The starting design is a 63-residue minibinder with two helices joined by a loop, and the modelling cannot settle where it sits on its target, a VCBS repeat-containing protein from Cytophagales (possibly a single domain of it).

Target sequence: MKTRTTILILTIATITCWGQTNEQKEKEDRLQFVFDSNLPDDLYDFYNQEKIRTSYKVDQDLNPFYLRGDFDGDKKIDYALAVIESTTDKKGILIYHPVTKKYFLAGAGKAIPNGHGDDYSWMDGWEVSDERTVEQGVTNLKPPKLIGEAILIQKLESSSGLIYWDGKEYRWYQQGD

Starting design: NDDDEEDRRLIDEMIALLRRLRELRRRAARNGDSEENDRQQDEVQRQLNRAWQEYRRRIRRRQ

The predicted pose of the binder on its target:
């Protein structure tokens, strides 16, 4: 029952053979700690289900790594996680509702109504929208009346849109370009 | 060198912010959600985002 220390020592010895400095490895380990620790417990537990973790990688180049908000309007916190579908490398977001334990995709292999297909590799940034009243966008579609908080998706200096819950599914509303 | 020192400073800052965020999450788990706790979590998250963006800008400049 007292084997933990021995295993750690052996692991360290085998890693040094690739010429990586101790300082660089420490930096990478600390960055991985930042990444892993950022996820709230509900989202972390959801993501680490084998089916989810093997199907989707977290997109480490998008910041923040996740969003929190009331996306479905039930006044409970939901999460959105930036993901890459493992088999296709298509990018998107995974939205998780902890109350119902259901998840939804926009991009990462799933097209949503009025959206930009199933690959969001063009996305440069995202945030929870502050607006409860959506302004008229560049198309002829009427702005939706929001039930919950919307997620703003952006391509920097180009285009933007909202991902929002309509009561049954997530939909896209084009705002710019 | 100076780049390595600034990288360390930014990573230290991000770790400190994450520790604060985790404490706020634990308080919400113990005491229930509150508007003040949510506001504090959002503020800490904004600071973390700024530090991460600065770190990414520094890395891109070196390429």
């Amino acid at each position: 029952m007292k084997t933990r220390t021995t295993i750690l020592i052996l692991t360290i010895a085998t890693i040094t053979c690739w010429g990586q400095t101790n300082e660089q490895k420490e930096k990478e380990d600390r960055l991985q700690f930042v990444f892993d620790s950022n996820l709230p417990d509900d989202l972390y537990d959801f993501y680490n289900q084998e089916k989810i973790r093997t199907s989707y990688k977290v997109d480490q180049d998008l910041n923040p790594f996740y969003l929190r908000g009331d996306f479905d309007g039930d006044k409970k916190i939901d999460y959105a996680l930036a993901v890459i579908e493992s088999t296709t490398d298509k990018k998107g977001i995974l939205i998780y509702h902890p109350v119902t334990k259901k998840y939804f995709l926009a991009g990462a292999g799933k097209a949503i109504p009025n959206g930009h297909g199933d690959d969001y590799s063009w996305m440069d940034g995202w945030e929870v929208s502050d607006e409860r009243t959506v302004e008229q966008g560049v198309t002829n579609l009427k702005p939706p009346k929001l039930i919950g908080e919307a997620i703003l998706i952006q391509k920097l200096e180009s285009s933007s849109g909202l991902i929002y819950w309509d009561g049954k599914e997530y939909r896209w509303y084009q705002q710019g370009d | 060198n100076d780049d390595d020192e600034e990288d360390r400073r930014l990573i230290d800052e991000m770790i400190a912010l994450l520790r604060r965020l985790r404490e706020l999450r634990r308080r919400a788990a113990r005491n229930g959600d509150s508007e003040e706790n949510d506001r504090q979590q959002d503020e800490v998250q904004r600071q973390l985002n700024r530090a991460w963006q600065e770190y990414r800008r520094r890395i891109r400049r070196r390429q």

All structures and binding changes here are computed, and none is confirmed by measurement. Each design is compared with the parent sequence, the best so far. Residues belong to the binder unless marked as the target's.

## Design 1

Problem: Is the variant with R25D and R56D predicted to bind worse than the parent sequence?

Solution: Yes, worse. Each helix trades an arginine for a short, acidic aspartate. Neither version has a reliable placement, so contacts cannot explain the decline. Both mutations are dropped.

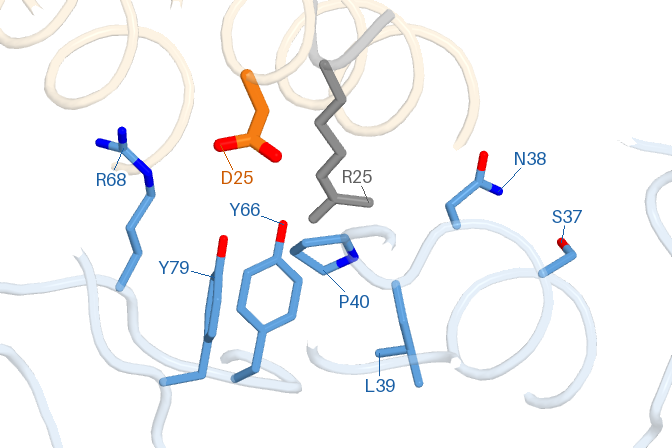
R25D near target Asn38, Pro40 and Tyr66, with the old side chain gray, the new one orange and target residues blue. These views use one predicted model apiece and draw its polar contacts as dashes; some don't hold up in repeat predictions, and the text doesn't count them.

## Design 2

Problem: What is the predicted binding outcome of R8E with L48I?

Solution: An improvement. The binder now finds a definite position, in which Glu8 on helix 1 forms a salt bridge with target Arg30, a residue that would repel the old arginine. Ile48 on helix 2 only grazes target Asn38. The charge reversal is a plausible cause, though it is not tested alone. Both mutations enter the parent sequence.

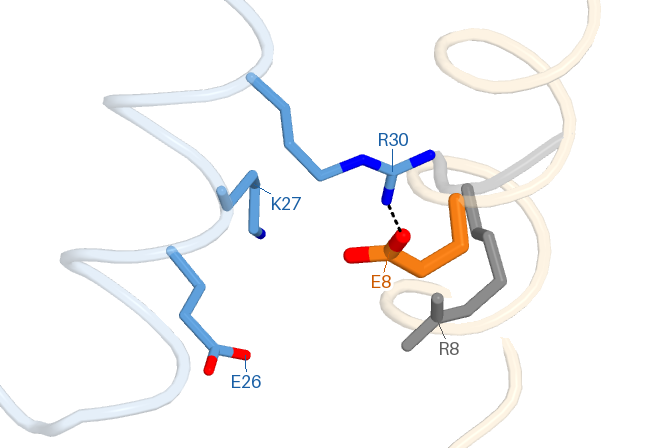
R8E with target Glu26, Lys27 and Arg30.

## Design 3

Problem: Do D2P, M14Q, N49Q and W52R give a tighter predicted hold on the target?

Solution: Seemingly not; the grip loosens greatly. In the parent sequence, Asp2 has no lasting contact, Met14 rests against target Val34, and Asn49 shares a backbone hydrogen bond with target Asn63. Trp52 lies against target Val34, Gln60 and Phe65. The variant has no dependable placement, perhaps because polar side chains replace hydrophobic ones at 14 and 52. The set is discarded.

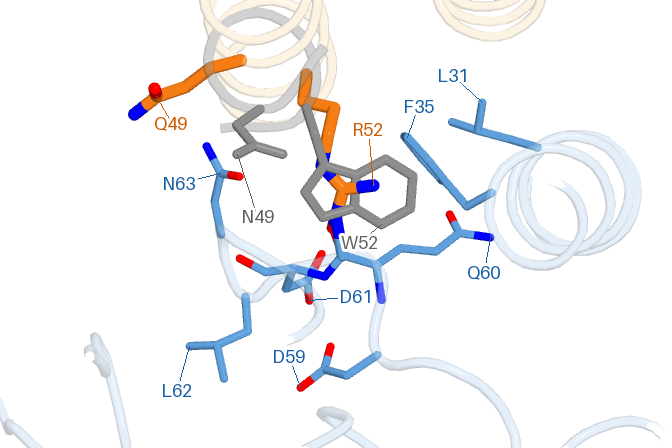
W52R and N49Q near target Leu31, Phe35, Gln60 and Asn63.

## Design 4

Problem: Is the L18F variant expected to bind worse than the parent sequence?

Solution: Yes, far worse. Leu18 on helix 1 nestles against target Val34, Ser37 and Asn38, whereas with phenylalanine the binding position becomes uncertain. The rigid ring probably does not fit this space. Leu18 stays.

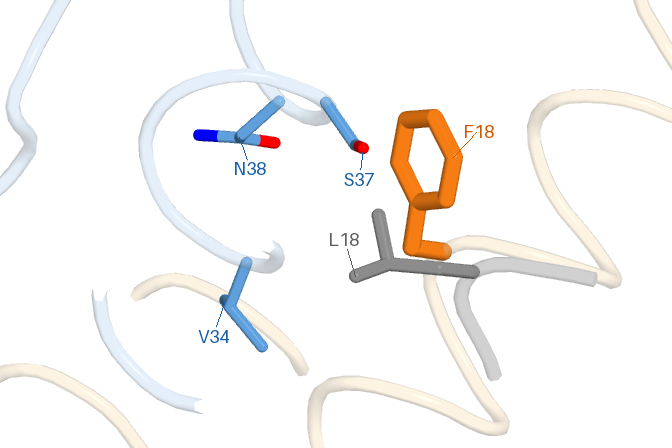
L18F with target Val34, Ser37 and Asn38.

## Design 5

Problem: What does D42L do to predicted binding?

Solution: It causes a large reduction. Asp42 on helix 2 forms a salt bridge with target Arg68, and the leucine variant cannot be placed reliably. A greasy side chain is likely a poor substitute beside that charge. Asp42 is retained.

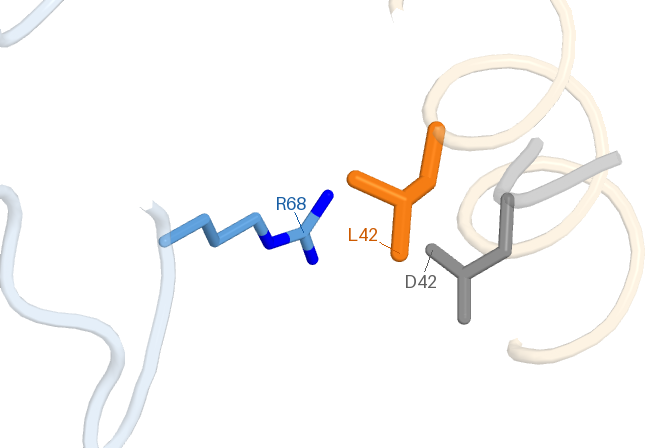
D42L with target Arg68.

## Design 6

Problem: Does the D38N variant hold the target more tightly in the model?

Solution: Seemingly not; its grip stays similar. Aspartate and asparagine at this helix 2 position both just brush target Arg68, suggesting the charge matters little here. Trp52 also stops leaning on target Gln60. The parent sequence is unchanged.

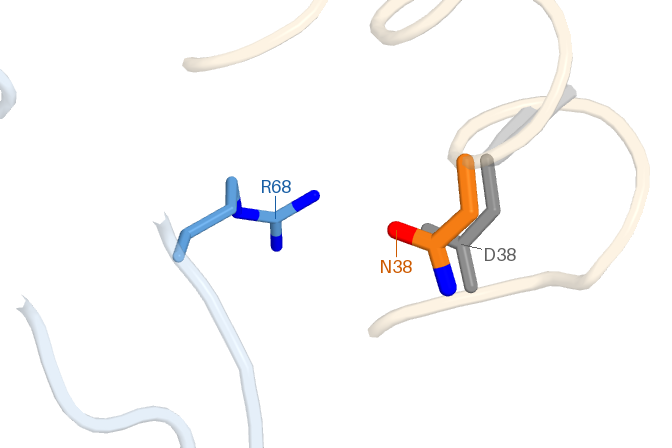
D38N with target Arg68.

## Design 7

Problem: Is predicted binding worse with L21W?

Solution: Yes, much worse. Leu21 on helix 1 makes only glancing contact with target Asn38, yet tryptophan leaves the binder without a settled position. Its bulk may crowd the target or disturb the binder's own helices. Leu21 remains.

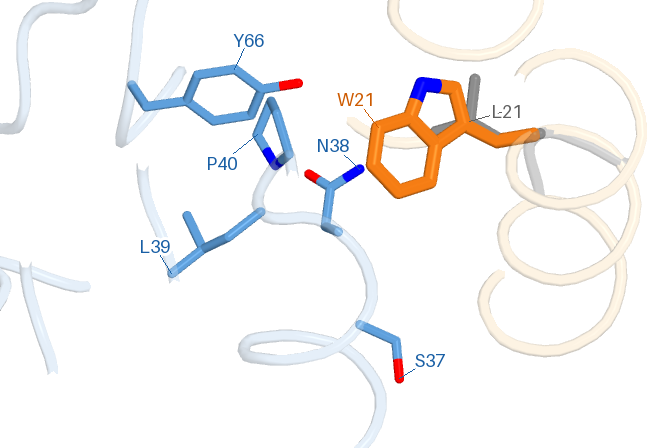
L21W laid onto the parent sequence's pose, near target Ser37, Asn38 and Pro40.

## Design 8

Problem: What is the computed binding outcome of I15F, R46S, W52F and I59L?

Solution: An improvement. On helix 1, Ile15 lies against target Arg30 and Val34, while Phe15 meets target Phe33 and Val34. On helix 2, Phe52 gives up tryptophan's hydrogen bond to the target Gln60 backbone, but sits among target Leu31, Phe35 and Phe65. Leu59 gains contact with target Lys27, and position 46 has no regular partner either way.

Elsewhere, Asp38 gains a salt bridge to target Arg68, and Asp12 loses one to target Arg30. A better fit to the hydrophobic surface may explain the gain, but no single mutation can be credited. All four are carried forward.

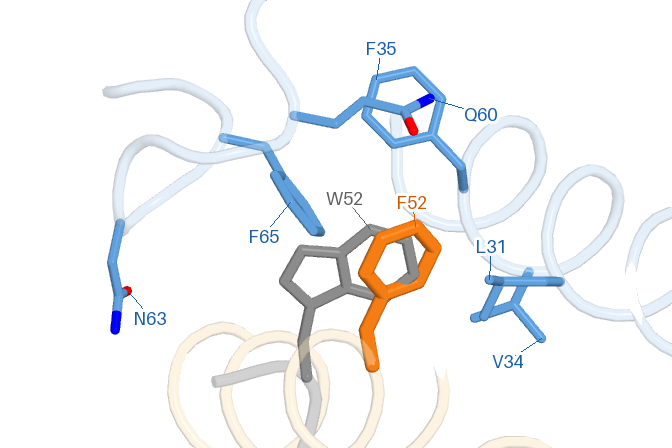
W52F with target Leu31, Val34, Phe35 and Phe65.

## Design 9

Problem: Do I11M, L18A, D42E and Q53N tighten the predicted grip?

Solution: Seemingly not; it loosens sharply. In the parent sequence, Ile11 leans on target Arg30, Leu18 covers target Val34, Ser37 and Asn38, Asp42 now only skims target Arg68, and Gln53 hydrogen-bonds to the target Gln60 backbone. The variant's placement is unresolved. Alanine could leave a gap at 18, but the effects cannot be separated. None is kept.

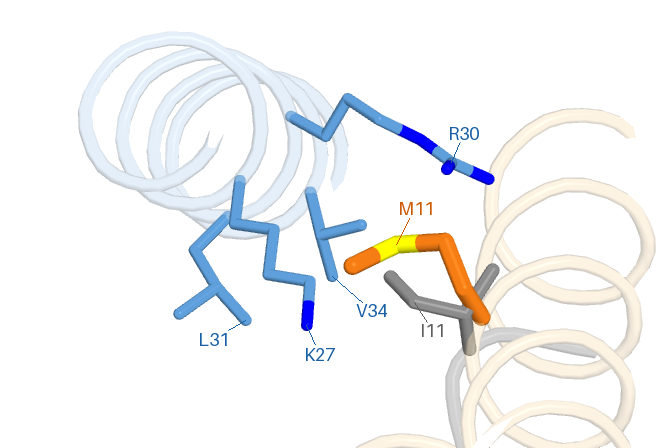
I11M with target Lys27, Arg30, Leu31 and Val34.

## Design 10

Problem: Is the D4L variant modelled as a worse binder than the parent sequence?

Solution: Yes, far worse. Asp4, early in helix 1, forms a salt bridge with target Lys27 while lying near the like-charged target Glu23. Leucine scarcely reaches either and cannot hydrogen-bond through its side chain, so this spot probably needs a polar group. Asp4 stays.

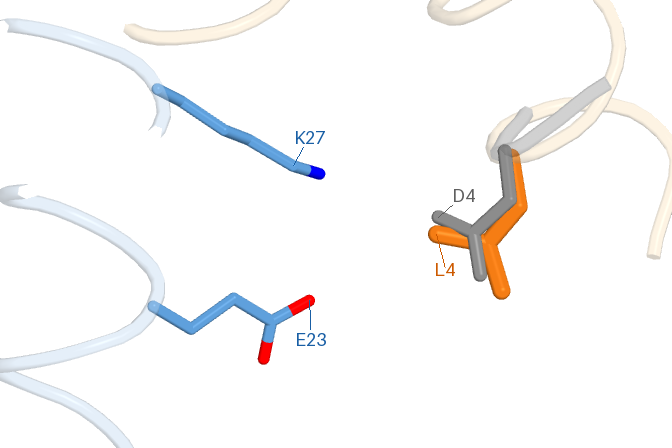
D4L with target Glu23 and Lys27.

## Design 11

Problem: What binding outcome is predicted for R56Y?

Solution: No meaningful shift. Arg56 on helix 2 hydrogen-bonds to target Gln60 and forms a salt bridge with target Asp61. Tyrosine loses these, keeps the contact with target Leu31 and hydrogen-bonds to target Glu28. Along with small shifts elsewhere, the exchanges appear to balance. Arg56 is retained.

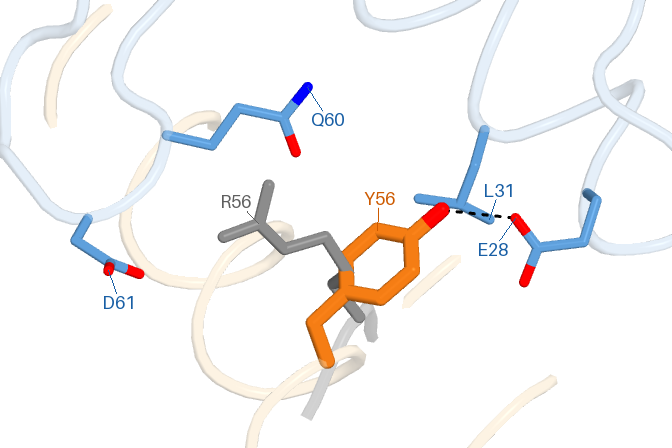
R56Y with target Glu28, Leu31, Gln60 and Asp61.

## Design 12

Problem: Is the D33R variant expected to hold the target more tightly?

Solution: Seemingly yes, by a wide margin. Asp33, in the loop, hardly reaches target Arg68 and Ile77. The longer arginine lies against target Ile77 and forms a salt bridge with target Glu149, while Gln41 gains a hydrogen bond to target Arg68. Anchoring the loop apparently outweighs placing a positive charge near target Arg68. D33R joins the parent sequence.

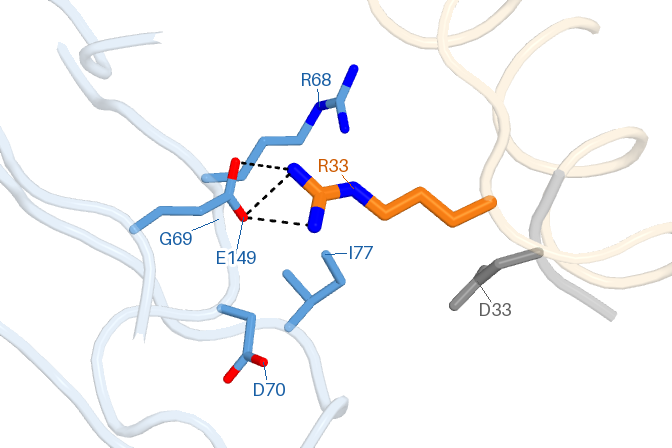
D33R with target Arg68, Ile77 and Glu149.

## Design 13

Problem: Is the A28E variant predicted to bind worse than the parent sequence?

Solution: No, it binds better in the model. Ala28 on helix 1 has no consistent partner, whereas glutamate reaches target Arg68 and forms a salt bridge, the likely source of the gain. Hydrogen bonds also rearrange along helix 2, where Ser46 now engages target Asn63. A28E is carried forward.

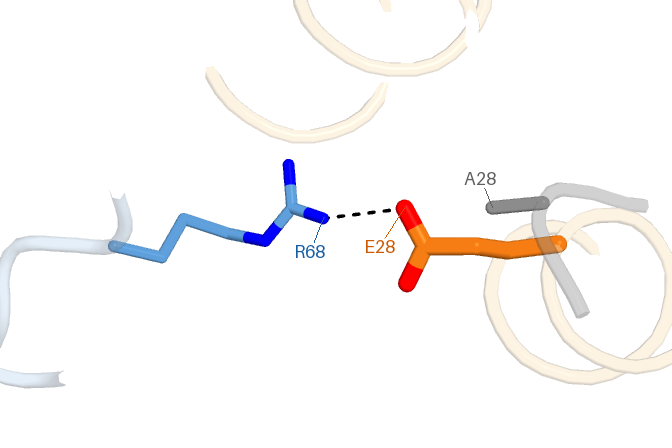
A28E with target Arg68.

## Design 14

Problem: What is the expected binding outcome of F52L?

Solution: A reduction. Phe52 spans target Leu31, Phe35, Gln60 and Phe65. Leucine keeps the first two and adds target Val34 but no longer reaches the others, and Arg56 loses its salt bridge to target Asp61. The site seems to need a ring's breadth as well as hydrophobicity. Phe52 stays.

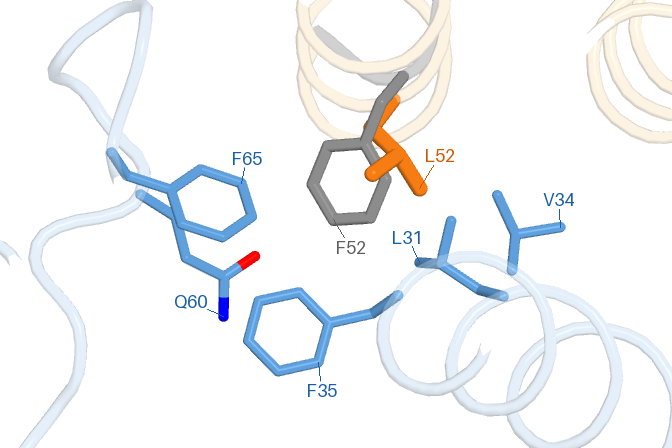
F52L with target Leu31, Val34, Phe35, Gln60 and Phe65.

## Design 15

Problem: Does D4N give a tighter computed hold?

Solution: Seemingly not; the grip is about the same. Asparagine replaces the salt bridge to target Lys27 with a hydrogen bond and removes the like charge beside target Glu23. Set against D4L, this suggests that polarity matters more than charge here. The parent sequence keeps Asp4.

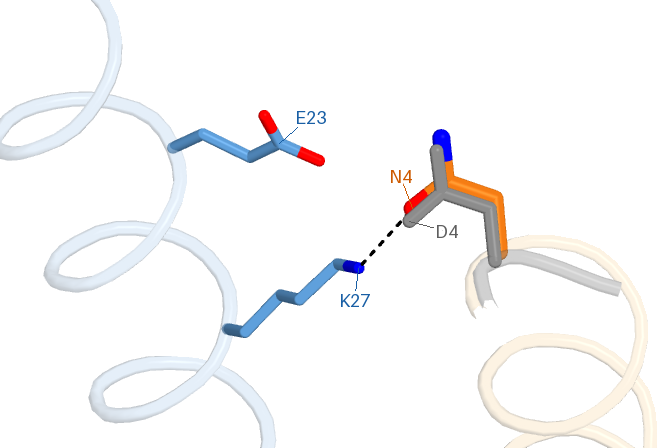
D4N with target Glu23 and Lys27.

## Design 16

Problem: Is predicted binding worse with S46F and Q53K?

Solution: Yes, worse. On helix 2, Phe46 rests on target Asn63 but cannot make serine's side-chain hydrogen bond to it. Lys53 trades glutamine's bond to the target Gln60 backbone for bonds to the backbone of target Asp61 and Leu62. A ring may suit this polar loop poorly, though either mutation could be responsible. Both are dropped.

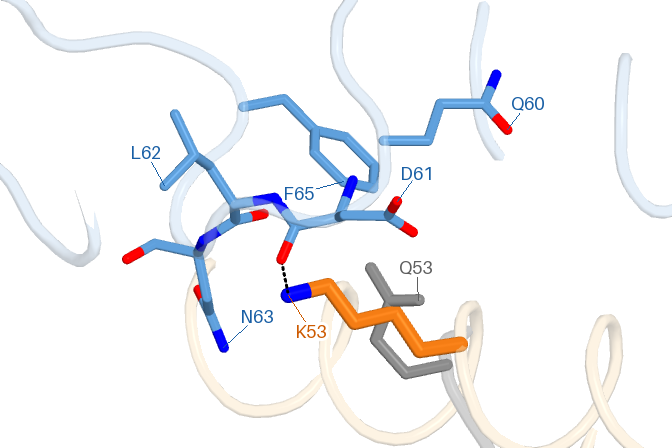
Q53K with target Gln60, Asp61 and Leu62.

## Design 17

Problem: What outcome is computed for E8D, M14A, Q41G and F52Q together?

Solution: A large reduction in predicted binding. Asp8 preserves the salt bridge to target Arg30, but Ala14 loses target Leu31 and Gly41 loses target Arg68. Gln52 hydrogen-bonds to target Asn38 while giving up target Leu31, Gln60 and Phe65. Arg25 also leaves target Asn38, Pro40 and Tyr66. Thinner hydrophobic packing is a likely cause, though no mutation is isolated. The set is discarded.

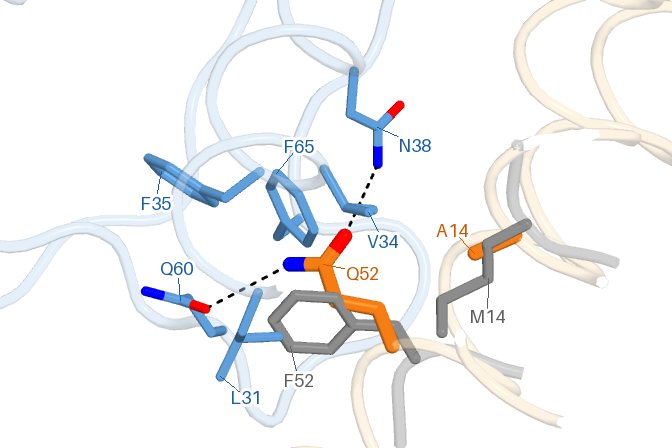
F52Q and M14A with target Leu31, Val34, Phe35 and Phe65.

## Design 18

Problem: Does the R60A variant have a tighter predicted grip?

Solution: Seemingly not; it stays similar. Neither arginine nor alanine at this position late in helix 2 makes lasting contact with the target, which probably explains the indifference. The parent sequence is unchanged.

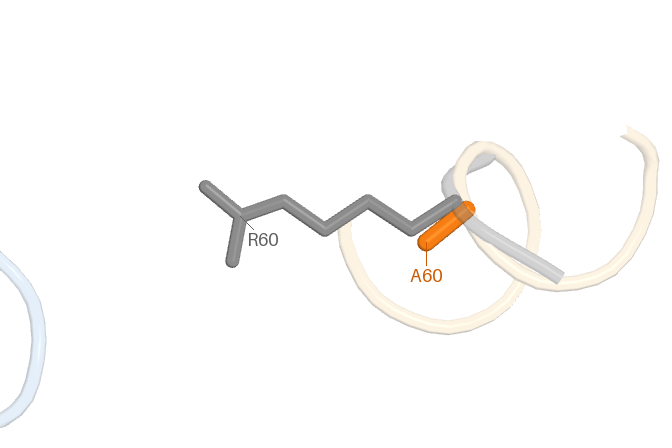
R60A, with no target residue close enough to be drawn.

## Design 19

Problem: Is the M14Q variant expected to bind worse than the parent sequence?

Solution: Yes, far worse. Met14 lies across target Leu31 and Val34, and glutamine keeps only the latter contact. Elsewhere, Gln41 and Tyr55 lose their packing against target Arg68 and Lys27, respectively. Since the two side chains are similar in length, a polar amide on a hydrophobic surface is the probable cause. Met14 stays.

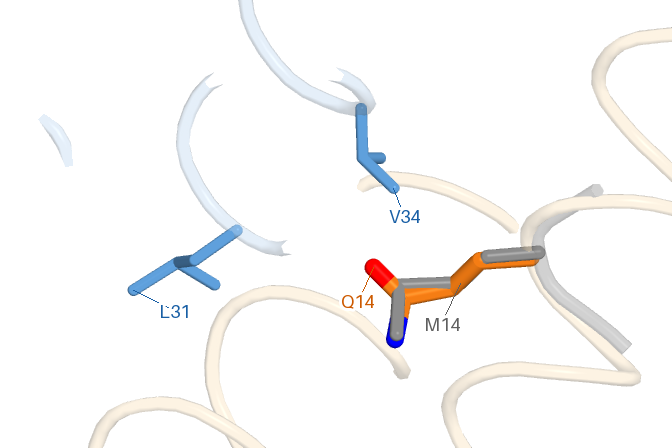
M14Q with target Leu31 and Val34.

## What the target wants

The best overall is design 13, which carries R8E, I15F, A28E, D33R, R46S, L48I, W52F and I59L. It is predicted to bind far better than the starting design, with a confidently modelled interface.

Final sequence: NDDDEEDERLIDEMFALLRRLRELRRREARNGRSEENDRQQDEVQSQINRAFQEYRRRLRRRQ

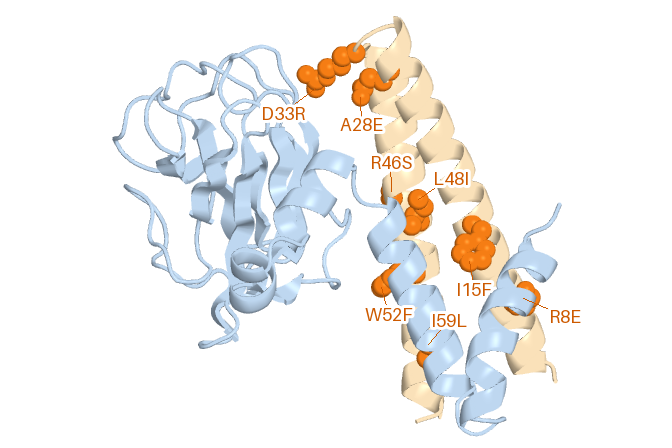
The final complex, with the target pale blue, the binder pale orange and side chains that differ from the start as orange spheres.

The predictions favor a close hydrophobic fit over target Leu31, Phe33, Val34, Phe35 and Phe65. Met14, Leu18 and an aromatic ring at 52 carry this center, with Phe15 alongside.

Around it, they favor matched polar partners: Arg33 reaching target Ile77 and Glu149, Glu28 pairing with target Arg68, an acid at 8 facing target Arg30, and aspartate or asparagine at 4 beside target Lys27. Ser46, Asn49 and Gln53 supply hydrogen bonds to the target loop from Gln60 to Asn63. There is room for asparagine at 38, tyrosine at 56 and alanine at 60.

The predictions argue against bulky rings at 18 and 21, a polar amide at 14, shrinking 52 to leucine, and putting leucine in place of the aspartates at 4 and 42.